# Mutations in a minibinder modelled against phosphoglucomutase

The target is phosphoglucomutase (alpha-D-glucose-1,6-bisphosphate-dependent) from Bacillota, possibly a single domain of it.

Target sequence: MLIAEMAAWYRKQGLTLADALEQLYQRYGYFAENQISIVLKGQEGAARIGRIMDAFRAGKPQSFGRFCVAETIDYLHGYQDIPASNVLRFSMTDGSWFALRPSGTEPKIKFYYYAVNSDPAVSAKAVRDMIQAVTEMIDAVK

Starting minibinder, 74 residues: GINILFFIMDEEEVYEYFKKKSGDEEEAIEKLRKMIMKLLRMIEEGPLSISDKRDLIRFLRIVIRLYRKLKASQ

All structures and binding effects described here are computed, not measured.

1. The first parent is the starting binder, which receives Ile8→Val and Met37→His. Ile8, in the N-terminal loop, rests on target Val87, and Met37, in helix 2, on target Trp9. The candidate is predicted to bind more tightly and becomes the parent. Val8 meets target Tyr112 and His37 target Ala7, while binder Leu5 and Phe7 settle against target Tyr75, Val87 and Trp97. A better-seated loop may be responsible, though neither mutation is tested alone.

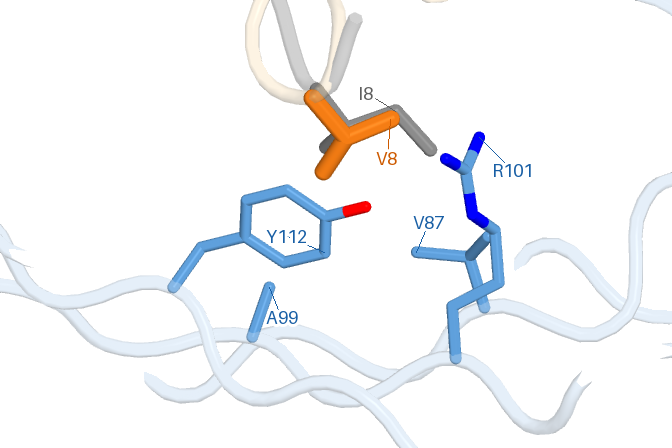
Ile8→Val near target Val87, Arg101 and Tyr112, with the old side chain gray, the new one orange and target residues blue. Only one of the repeated predictions is pictured each time, with dashes for its possible hydrogen bonds; some don't hold up in repeat predictions, and the text doesn't count them.

2. Asn3→Phe and Val8→Leu change loop residues that touch target Asp81 and Tyr112, respectively. The predicted effect is negative, and the parent stays. The binder shifts: Phe3 finds no lasting partner, and Leu8 moves to target Tyr75 and Val87, displacing, it seems, binder Leu5 from Val87. The loop may have little room for larger side chains.

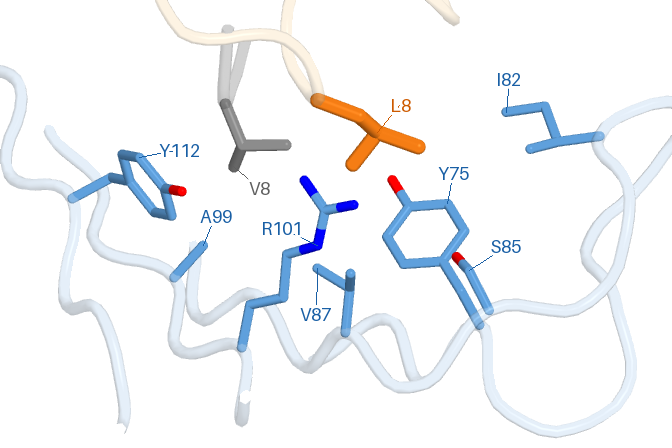
Val8→Leu among target Tyr75, Val87, Arg101 and Tyr112.

3. Arg54→Tyr and Arg61→Val alter helix 3. Arg54 hydrogen-bonds to the backbone of target Tyr28 and touches Val116; Arg61 lies along target Leu21, Tyr25 and Phe31 and forms a salt bridge with Glu33. This candidate is expected to be a weaker binder and is dropped. Tyr54 leans on target Tyr28, and Val61 on Leu21, Leu24 and Tyr25. These nonpolar contacts apparently do not replace the arginines' polar bonds.

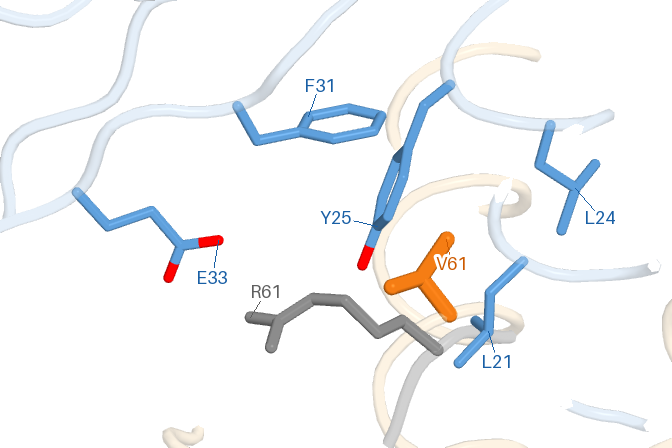
Arg61→Val beside target Leu21, Leu24, Tyr25, Phe31 and Glu33.

4. Glu45→Asn in helix 2 and Lys71→Leu in helix 3 replace charged residues with no consistent hold on the target. The result is a predicted gain, and both mutations are carried forward. Neither new residue engages the target steadily, so the contacts leave the gain unexplained.

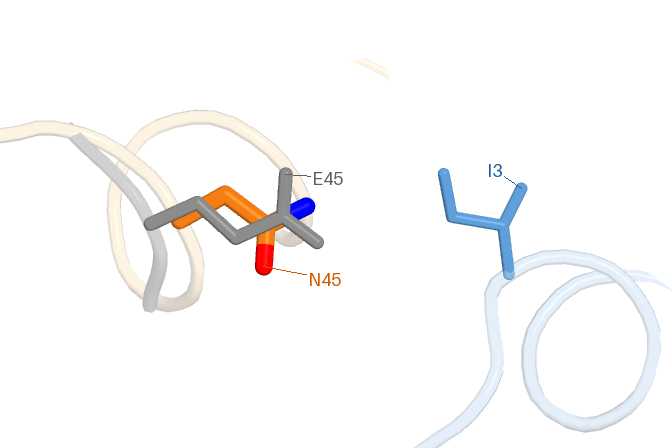
Glu45→Asn, shown with target Ile3.

5. Leu5→Phe changes a loop residue lying against target Tyr75, Ile82 and Val87. It accompanies Arg58→His in helix 3, where the arginine pairs with target Glu33 and touches Tyr114. Binding is predicted to weaken, so the parent is retained. Phe5 trades target Val87 for Ser85, and His58 keeps its neighbours without the salt bridge. A mostly uncharged histidine is probably a poor partner for glutamate, though Phe5 may also contribute.

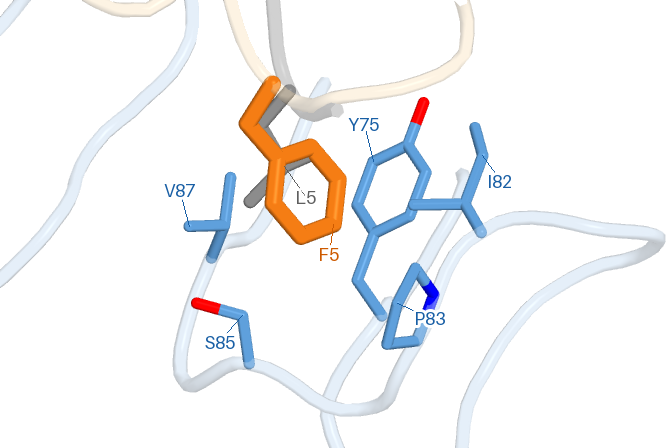
Leu5→Phe among target Tyr75, Ile82, Ser85 and Val87.

6. In helix 1, Glu13→Leu replaces the salt-bridge partner of target Arg101; in helix 2, Ile36→Asn replaces a residue touching target Leu17. A large predicted loss rules the candidate out. Leu13 still touches Arg101 but cannot balance its charge, and Asn36 turns to target Met6 and Tyr10. Binder Leu5 and Phe7 also leave target Tyr75. Losing both a charge pair and a hydrophobic contact is a plausible cause.

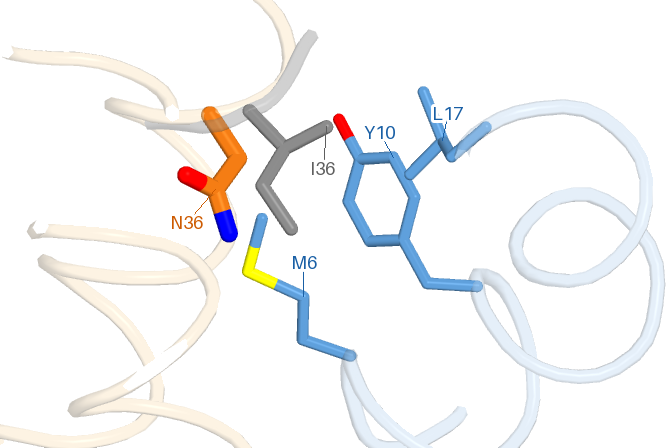
Ile36→Asn near target Met6, Tyr10 and Leu17.

7. Arg54→Leu and Arg61→His revisit the arginines bonded to the target's Tyr28 backbone and Glu33. The candidate is predicted to bind much more weakly and is set aside. Leu54 sits against target Tyr28, Phe31 and Val116, and His61 hydrogen-bonds to Tyr25, but both original bonds disappear. Binder Ile57 and Leu60 lose hydrophobic contacts too, suggesting that helix 3 is less well seated.

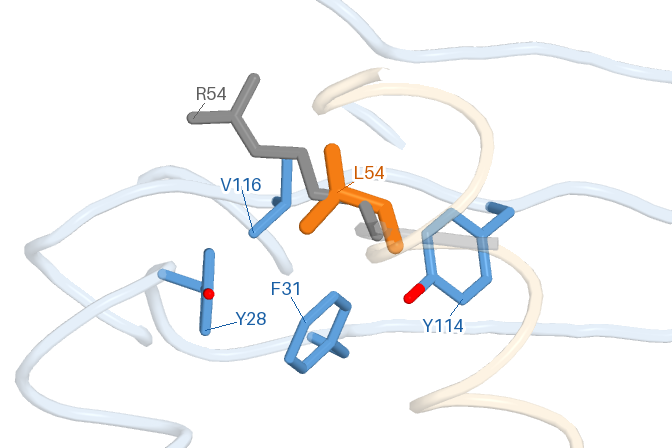
Arg54→Leu beside target Tyr28, Phe31, Tyr114 and Val116.

8. Leu5→Ile is combined with Arg61→Pro. The parent's Leu5 touches target Tyr75, Ile82 and Val87, and its Arg61 pairs with target Glu33. The predicted effect is strongly negative, and neither mutation is kept. Ile5 retains only Val87, while Pro61 touches target Leu21 and forms no salt bridge. Proline lacks a backbone amide hydrogen and may also distort helix 3.

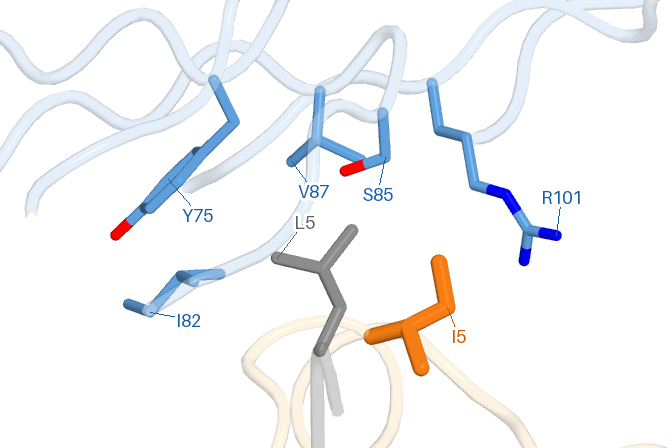
Leu5→Ile near target Tyr75, Ile82 and Val87.

9. Glu44→Lys reverses the charge of a helix 2 residue that has no regular target partner in the parent. The candidate is expected to be a weaker binder, leaving the parent in place. Lys44 finds no partner either, while distant binder Leu5 loses target Tyr75, Ile82 and Val87. Local contacts do not explain the outcome.

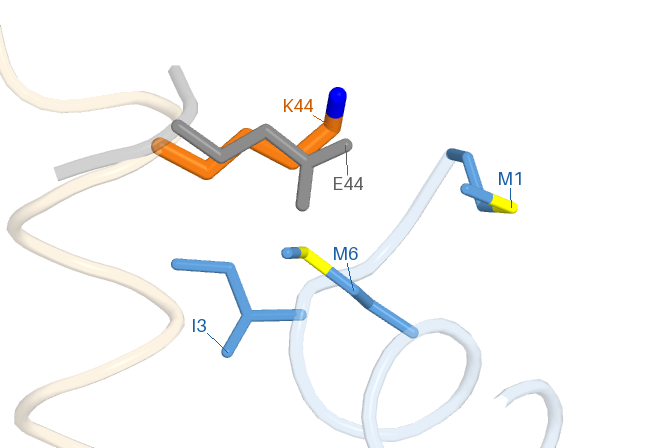
Glu44→Lys, shown with target Met1, Ile3 and Met6.

10. Phe7→Met replaces a loop ring nestled among target Tyr75, Val87, Arg89 and Trp97. Lys53→Tyr replaces a helix 3 residue that lies on target Tyr28 and hydrogen-bonds to it. The predicted loss is large, and the pair is discarded. Met7 merely grazes target Trp97, binder Leu5 loses its contacts, and Tyr53 touches Tyr28 without the hydrogen bond. A flexible methionine probably fills the ring's site poorly.

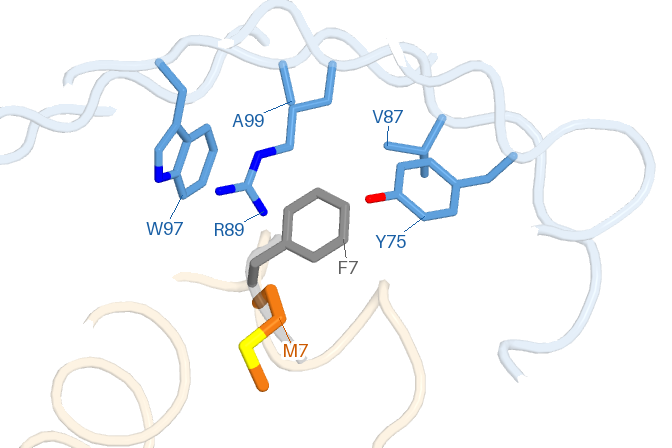
Phe7→Met among target Tyr75, Val87, Arg89 and Trp97.

11. Lys53→Glu and Tyr67→Trp fall near opposite ends of helix 3, where Lys53 hydrogen-bonds to target Tyr28 and Tyr67 rests on target Leu17. Binding is predicted to be far weaker, and the parent stands. The complex cannot be modelled reliably, so there are no contacts from which to judge the charge reversal or the larger ring.

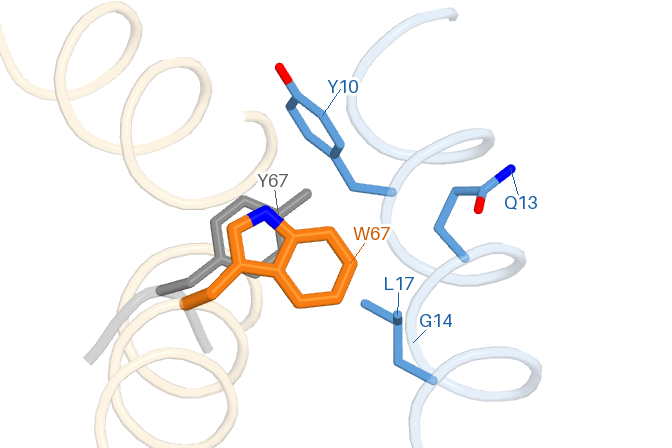
Tyr67→Trp, shown with target Tyr10, Gln13, Gly14 and Leu17.

12. Phe7→Tyr adds a hydroxyl to the ring beside target Tyr75, Val87, Arg89 and Trp97, and Ile36→Glu puts a charge where isoleucine meets target Leu17. This candidate is expected to be a much weaker binder and is not kept. Tyr7 only brushes Tyr75, Arg89 and Trp97, and Glu36 hardly reaches Leu17. Both sites may disfavour polar groups, although their effects cannot be separated.

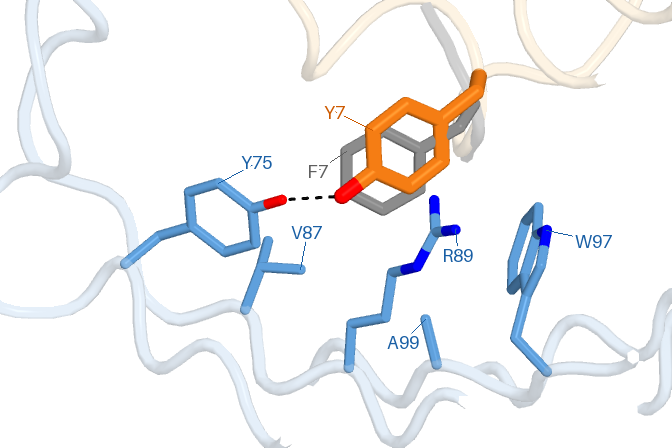
Phe7→Tyr among target Tyr75, Val87, Arg89 and Trp97.

13. Arg33→Tyr and Glu44→Phe place rings at helix 2 positions that lack stable target contacts in the parent. A large predicted loss follows, and the parent is unchanged. Tyr33 remains unengaged and Phe44 reaches target Leu24, but binder Leu5 loses target Val87, and Phe7 loses target Arg89 and Trp97. The loosened loop may outweigh the added contact.

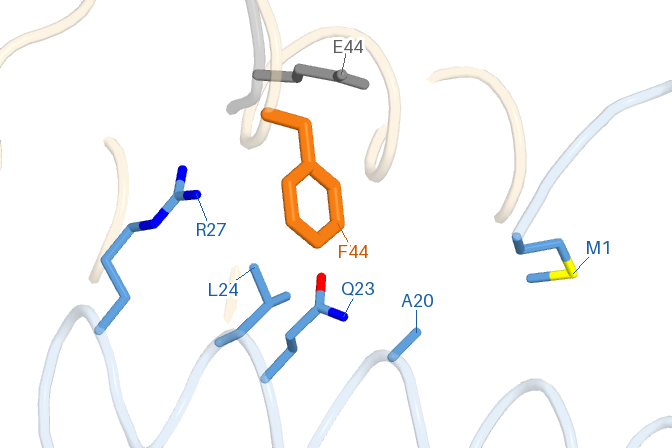
Glu44→Phe near target Ala20, Gln23, Leu24 and Arg27.

14. Glu13→Gln neutralizes the partner of target Arg101, while Leu40→Phe enlarges a helix 2 residue that just skims target Leu24. The predicted effect is negative, so neither is adopted. Gln13 hydrogen-bonds to Arg101, and Phe40 spreads across target Tyr10, Leu17, Ala20 and Leu24. That packing seems not to offset the missing salt bridge and the loss of binder Leu5's contacts.

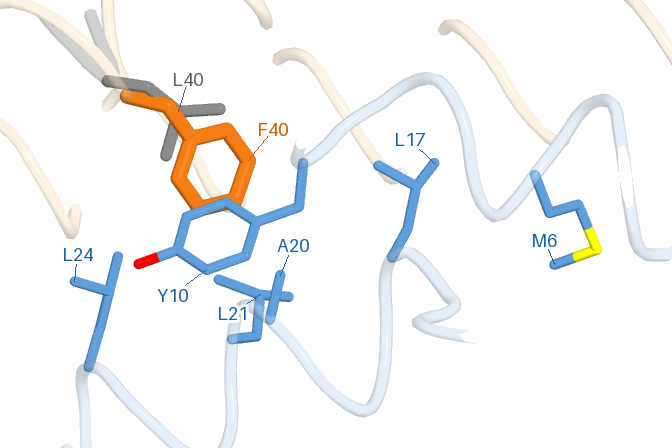
Leu40→Phe among target Tyr10, Leu17, Ala20 and Leu24.

15. Glu13→Gln is now paired with Leu40→Tyr, again changing the residues facing target Arg101 and Leu24. The candidate is predicted to bind more weakly than the parent and is dropped. Gln13 scarcely contacts Arg101; Tyr40 touches target Ala20 and Leu24 and hydrogen-bonds to the Leu21 backbone. As in candidate 14, either the lost charge or a bulky ring at position 40 could be responsible.

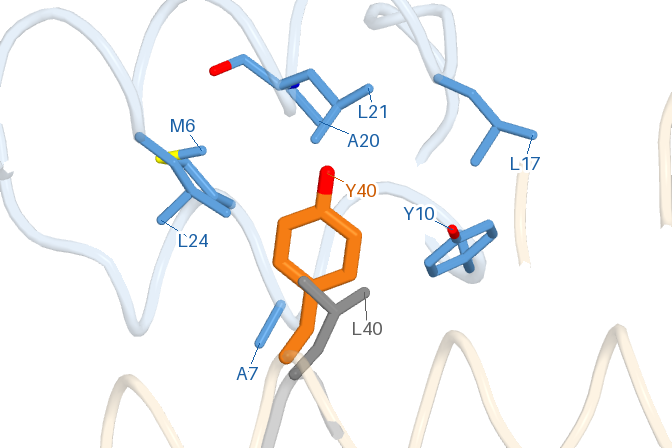
Leu40→Tyr near target Ala20, Leu21 and Leu24.

16. Arg68→Leu changes a helix 3 residue in only glancing contact with target Leu15, Leu17 and Ala18. The candidate is expected to be a stronger binder and becomes the parent. Leu68 fits against target Gln13, Gly14 and Leu17, and binder Leu71 now reaches target Tyr10. A compact nonpolar side chain probably suits this uncharged surface better than arginine does.

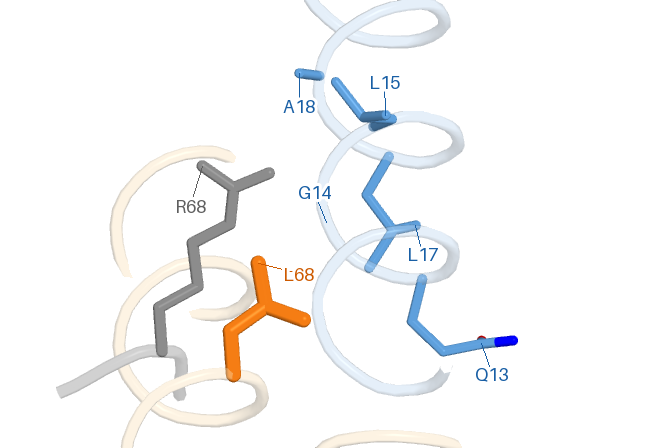
Arg68→Leu beside target Gln13, Gly14, Leu15, Leu17 and Ala18.

17. Ile50→Val shortens a helix 3 residue that lightly touches target Tyr28. Predicted binding is essentially unchanged, and the parent is retained. Val50 makes the same faint contact, suggesting a peripheral position. The salt bridges from binder Glu44 to target Arg27 and from binder Arg61 to target Glu33 disappear without evident cost.

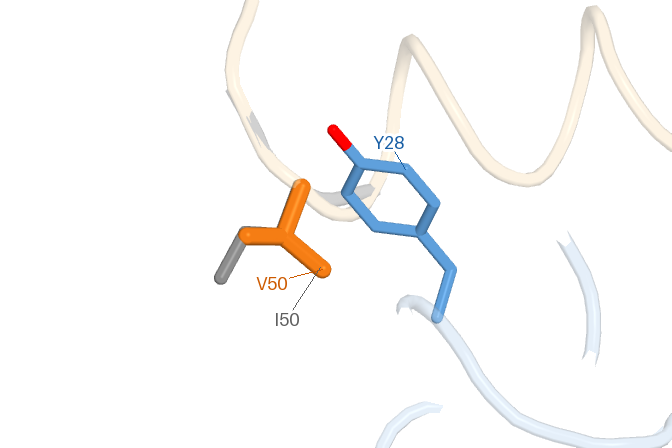
Ile50→Val beside target Tyr28.

The best design is candidate 16, carrying Ile8→Val, Met37→His, Glu45→Asn, Arg68→Leu and Lys71→Leu. Its interface is modelled with confidence, and it is predicted to bind much more tightly than the starting binder.

Final sequence: GINILFFVMDEEEVYEYFKKKSGDEEEAIEKLRKMIHKLLRMIENGPLSISDKRDLIRFLRIVIRLYLKLLASQ

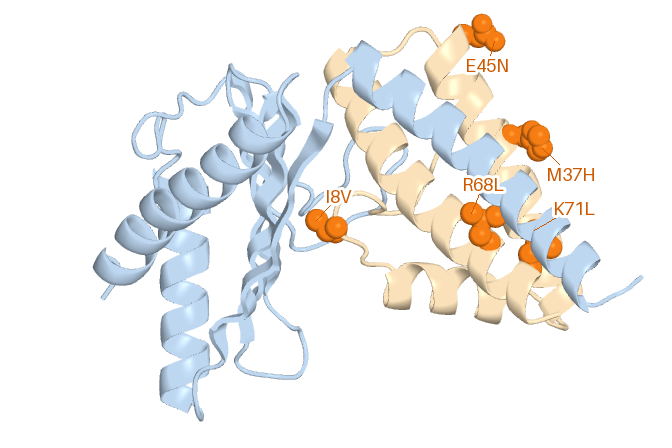
The final complex, with the target pale blue, the binder pale orange and side chains that differ from the start as orange spheres.

The predictions favor a binder that covers the target's helical face with nonpolar side chains. Binder Ile36, Ile43, Ile57, Leu60, Ile64 and Tyr67 lie along target Leu17, Leu21, Leu24, Tyr25 and Tyr28, and Leu68 and Leu71 extend this cover toward Gly14, Tyr10 and Trp9. Leu68 is the only gain traced to a single mutation. At the target's sheet and adjoining loop, the favored residues are leucine at binder position 5, phenylalanine at 7 and a small valine at 8, together spanning target Tyr75, Ile82, Val87, Trp97 and Tyr112.

Around these patches, the predictions favor complementary polar partners: binder Glu13 for target Arg101, Arg58 and Arg61 for target Glu33, and Lys53 and Arg54 for target Tyr28. They disfavor replacing these residues or Glu44, putting polar side chains at 36 or rings at 40, and introducing proline into helix 3. Most of that evidence comes from paired mutations, so individual preferences remain inferences. Added contacts elsewhere repeatedly fail to yield a predicted gain when the binder's N-terminal loop loses its hold.